The target was a MerR family DNA-binding transcriptional regulator from Bacillales, with the sequence: MSYKEKKVMTIGLVSELTGLSERKIRYYEERKLIFPERTAGGTRKYSFLDIERLCEIAEKMEDGLFTREIKELERRKRKSASLA

The starting design was a 69-residue minibinder: SLMEEFAVRLLKLQIRRARRRPDKQEYADQLQKLLDKFQRIPSTSEEMVKQKEALFEEAFEIIQKNGLN

The site comprised target helix residues Y3, K4, L13, E16, L17, F48, L49, I51, E52 and C55, together with loop residues K6, V8 and M9. All structures were computed, and the binding outcomes were predicted from them rather than measured.

In the starting complex, binder helix 1 laid F6 and L10 against a nonpolar patch around target L17 and F48. Helix 3 set F56 and F60 against target Y3 and F48. Salt bridges joined binder R17 to target E16 and binder E53 to target K4. Each variant was built on, and compared with, the best design so far, termed the baseline.

## Variant 1: M3E

Where M3E was made, the binder's predicted affinity slipped. M3, in helix 1, had only grazed target Y3, K4 and E52, and the variant could not be placed reliably on the target. A negative charge near target E52 may have been repelled.

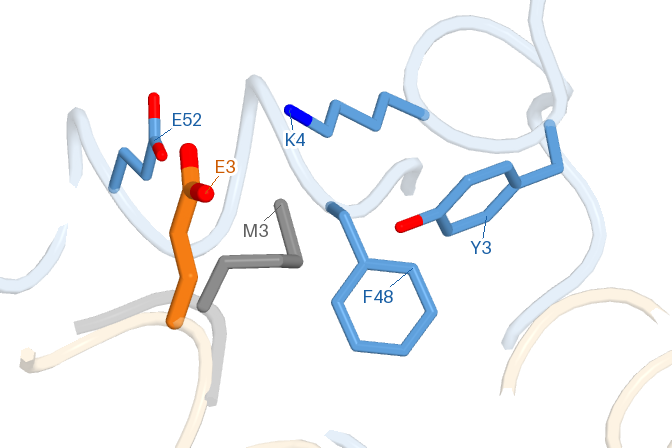
M3E overlaid on the baseline pose, with the old side chain gray, the new one orange, and target Y3, K4, F48 and E52 blue. These views use one predicted model apiece and draw its polar contacts as dashes; a bond that most other predictions lack is treated as absent in the text.

## Variant 2: E57K

E57K rendered the binder less potent in modelled binding. E57, in helix 3, had rested against target Y3, and no dependable pose emerged with lysine. Reversing the charge was plausibly unfavorable beside a target segment that bears K4 and K6.

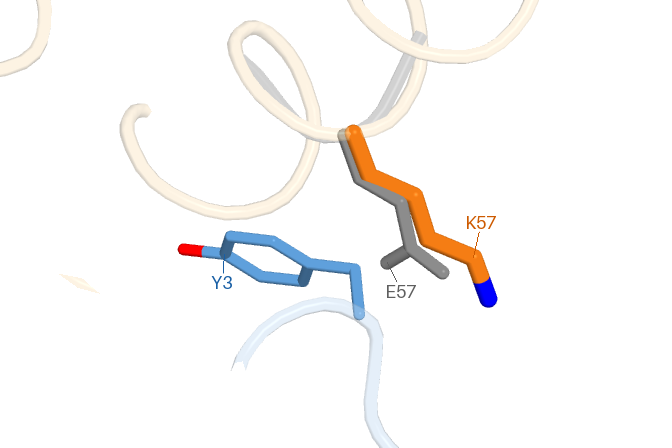
E57K overlaid on the baseline pose, beside target Y3.

## Variant 3: F6D

Carrying F6D, the binder was predicted to bind far worse than the baseline. The F6 ring had nestled among target L17, F48, I51 and C55, whereas the variant's placement was uncertain. Aspartate probably both removed nonpolar contact and put a charge where shedding water is costly.

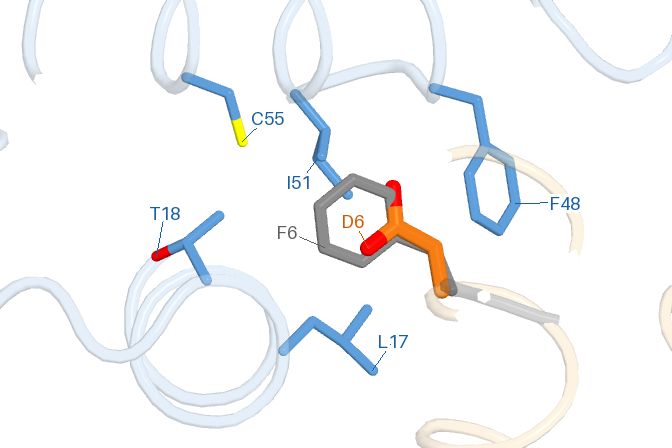
F6D superimposed on the baseline pose, with target L17, T18, F48, I51 and C55.

## Variant 4: L13K

The binder mutation L13K destabilized the modelled complex. This helix 1 leucine had leaned on target E16. Lysine could in principle pair with that glutamate, but no reliable pose supported such a bridge. The position appeared to suit a nonpolar side chain, perhaps because binder R9 and R17 already flanked it with positive charge.

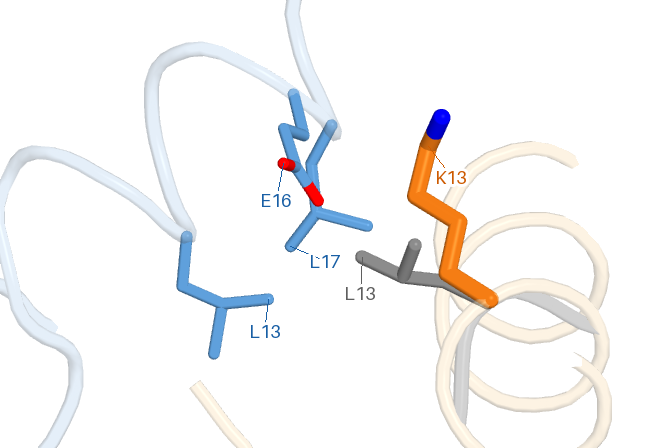
Binder L13K overlaid on the baseline pose, with target L13, E16 and L17.

## Variant 5: R9I and E57I

With R9I and E57I, the computed affinity for the target fell sharply. Binder R9 had hydrogen-bonded to the backbone of target L17, which an isoleucine side chain cannot do, and binder E57 had contacted target Y3. The variant had no well-defined binding mode, and the loss could not be assigned to either mutation alone.

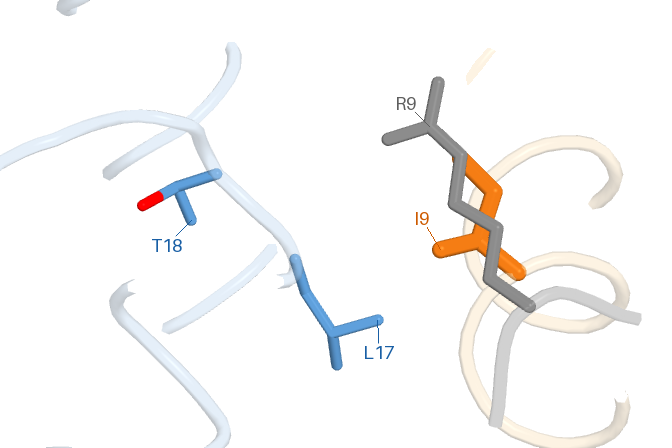
R9I, shown with target L17 and T18.

## Variant 6: M3D

Where M3D was introduced, predicted affinity dropped steeply. Methionine had lain at the edge of contact with target Y3, K4 and E52, and no trustworthy pose was obtained with aspartate. Both acidic replacements thus fared poorly, consistent with repulsion by target E52. Aspartate's low helix propensity may explain its larger penalty.

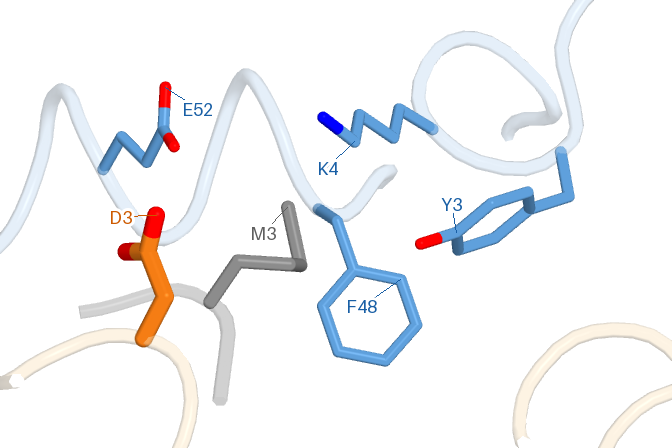
M3D laid onto the baseline pose, near target Y3, K4, F48 and E52.

## Variant 7: E57W

E57W made the design a weaker binder in the prediction. A large ring might have extended the glutamate's contact with target Y3, but the complex was too uncertain to show this. As with lysine, losing the negative charge near the target's lysines may have mattered.

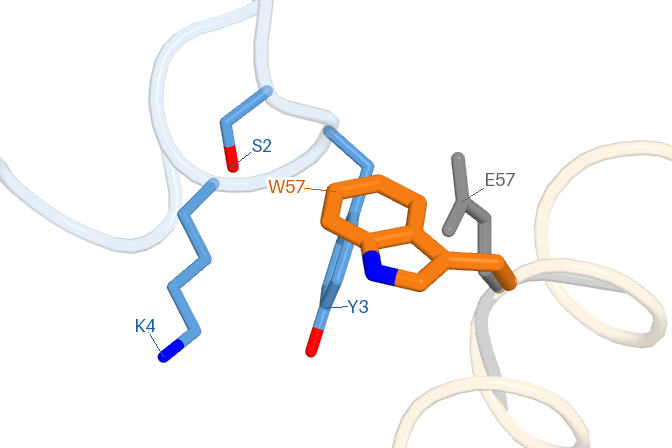
E57W overlaid on the baseline pose, with target S2, Y3 and K4.

## Variant 8: R17K and F56W

Carrying R17K and F56W, the binder was expected to bind worse than the baseline. Binder R17 had formed the salt bridge to target E16, and F56 had sat against target Y3 and F48; neither replacement could be located with confidence. Lysine's shorter reach, tryptophan's bulk, or both could have been responsible.

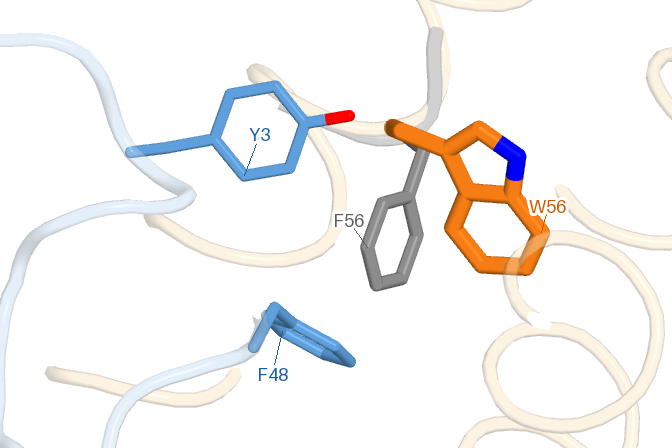
F56W superimposed on the baseline pose, with target Y3 and F48.

## Variant 9: E57F

E57F strongly destabilized the predicted complex. The original contact with target Y3 gave way to no dependable arrangement. Basic and aromatic replacements had now both lost ground, suggesting that glutamate supplied charge or solvation that its contact with the tyrosine did not reveal.

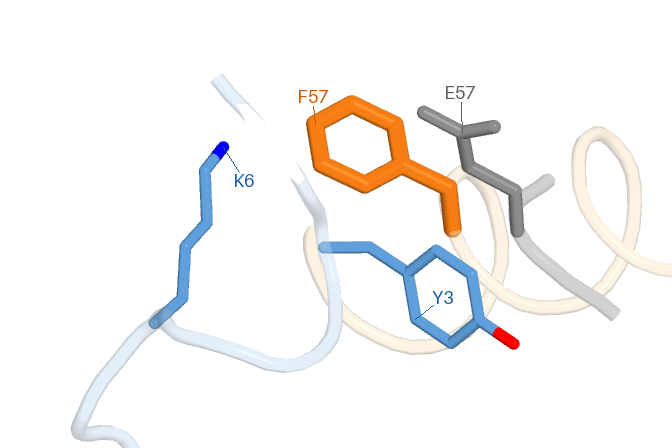
E57F, shown with target Y3 and K6.

## Variant 10: F6Y

With F6Y, predicted affinity stayed about where it was. Tyrosine kept the ring's contacts with target L17, F48, I51 and C55, so the hydroxyl seemed to be tolerated. Elsewhere, binder M3 met target E52, binder E53 hydrogen-bonded to target Y3, and binder L68 reached target M9, without evident benefit. The starting design remained the baseline.

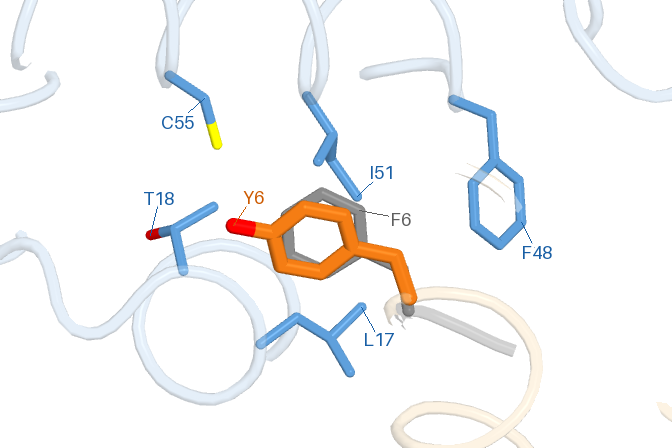
F6Y among target L17, T18, F48, I51 and C55.

## Variant 11: A7E

Where A7E was made, the binder's predicted affinity climbed substantially. A7, in helix 1, had made no consistent contact. Glutamate hydrogen-bonded to target Y3 and lay against both Y3 and F48, probably because its methylene groups could cover aromatic surface while its carboxylate found a polar partner. Binder M3 also gained contact with target E52, while binder Q64 drew away from target V8. This variant became the baseline.

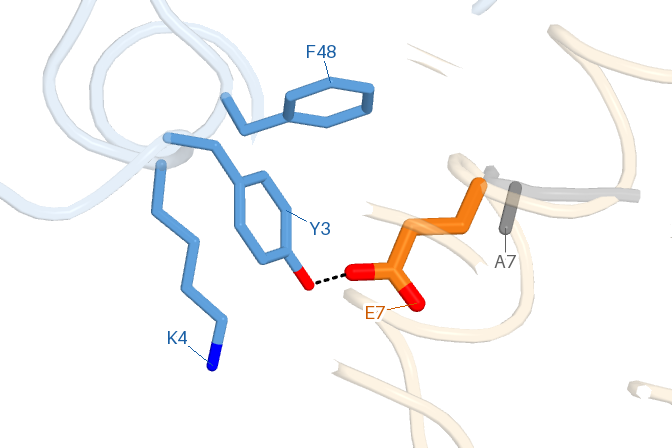
A7E, shown with target Y3, K4 and F48.

## Variant 12: F6L and L10F

Together, F6L and L10F rendered the binder more potent in modelled binding. In the baseline, F6 had contacted target L17, T18, F48, I51 and C55; the smaller L6 lay against I51, E52 and C55. F10 kept the former leucine's contacts with target L13, L17 and F48 and added M9. Binder L2 picked up target C55, and binder E7 lost its contact with target F48.

Moving the ring one helical turn may have fitted the nonpolar patch better, although neither mutation was tested alone. Both were carried forward with A7E.

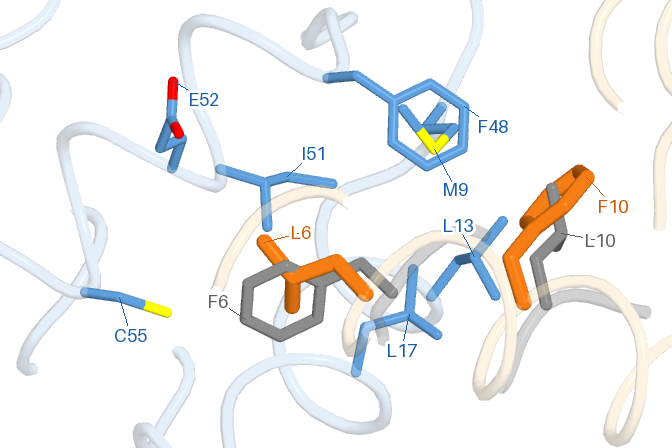
F6L and L10F, with target M9, L13, L17, F48, I51, E52 and C55.

## Variant 13: F56V

Carrying F56V, the binder was computed to bind far worse than the baseline. F56 had joined target Y3 and F48 in an aromatic cluster, and the valine variant found no convincing pose. Valine was probably too short to span the two rings, and its β-branching is also unfavorable in a helix.

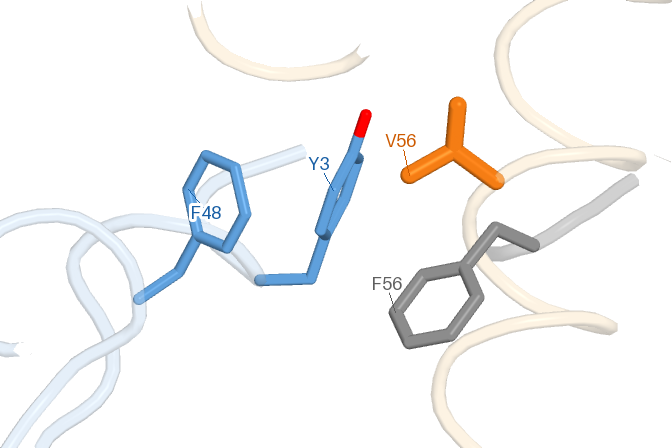
F56V beside target Y3 and F48.

## Variant 14: Q64M

Q64M stabilized the predicted complex. Q64, in helix 3, had only brushed target K6 and V8, whereas methionine settled against V8. A flexible nonpolar side chain presumably suited this loop valine better than an amide did. Binder E7 regained target F48, and binder F60 added contact with target K6. Q64M was retained in the baseline.

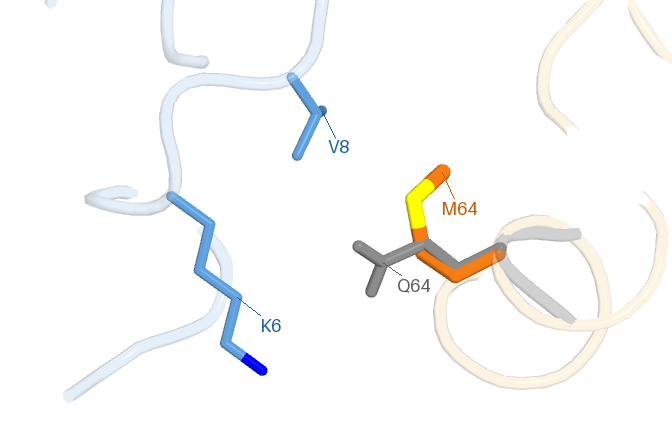
Q64M, shown with target K6 and V8.

## Variant 15: L13I

With binder L13I, computed affinity was essentially unchanged. Leucine had contacted target E16, while isoleucine touched target L13 and L17 as well, and binder R16 formed a salt bridge to target E16. The contacts did not explain why no gain followed, and the mutation was not kept.

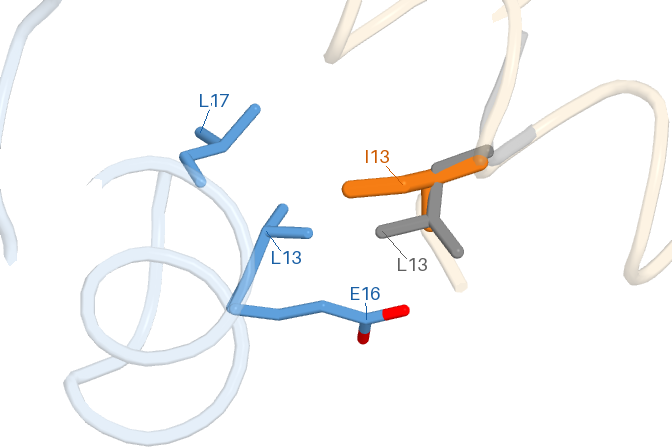
Binder L13I, with target L13, E16 and L17.

## Variant 16: F56M

Where F56M was made, predicted affinity declined markedly. Methionine preserved the contact with target Y3 but lost the one with F48. Taken with the valine result, this suggested that nonpolar character alone was insufficient, and that the position needed a ring sized to engage both target residues.

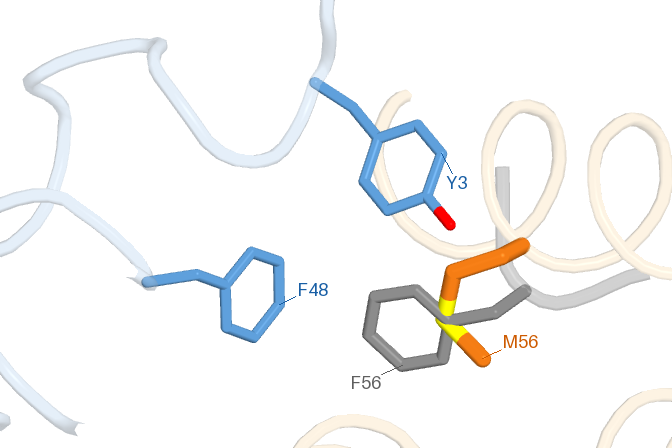
F56M beside target Y3 and F48.

## Final design

The best design carried F6L, A7E, L10F and Q64M and was predicted, with a confidently modelled interface, to bind far better than the starting design. Its sequence was: SLMEELEVRFLKLQIRRARRRPDKQEYADQLQKLLDKFQRIPSTSEEMVKQKEALFEEAFEIIMKNGLN

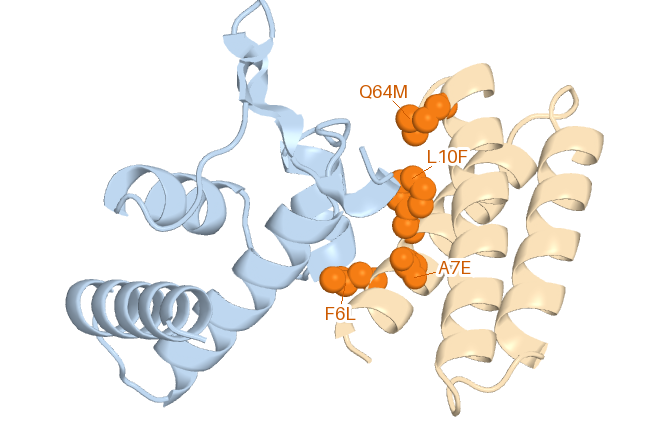
The final complex, with the target pale blue, the binder pale orange, and the side chains changed by F6L, A7E, L10F and Q64M as orange spheres.

## What the predictions favored

The predictions favored a binder that surrounded target Y3 and F48 from two helices and covered the adjoining nonpolar surface. On binder helix 1, the large gain came from glutamate at position 7, which combined a hydrogen bond to target Y3 with contact on both rings. Positions 6 and 10 suited sizeable hydrophobic side chains, with leucine and phenylalanine the best pair tried, and position 13 accepted leucine or isoleucine.

On binder helix 3, the models preferred phenylalanine at 56, glutamate at 57 and methionine at 64, against target V8. Binder F60 and L68 extended the nonpolar face, and E53 and E61 formed salt bridges to target K4 and K6, but none of these was varied. Binder R9 and R17 kept their polar links to target L17 and E16, though they were changed only in double mutants and their individual value remained unresolved.

The changes to avoid, according to the predictions, were acidic residues at binder positions 3 and 6, lysine at 13, smaller nonaromatic residues at 56, and basic or aromatic residues at 57. Negative charge was favored or penalized according to its surroundings: it helped where it found a hydrogen-bond partner in target Y3, and hurt near target E52 or within the nonpolar patch.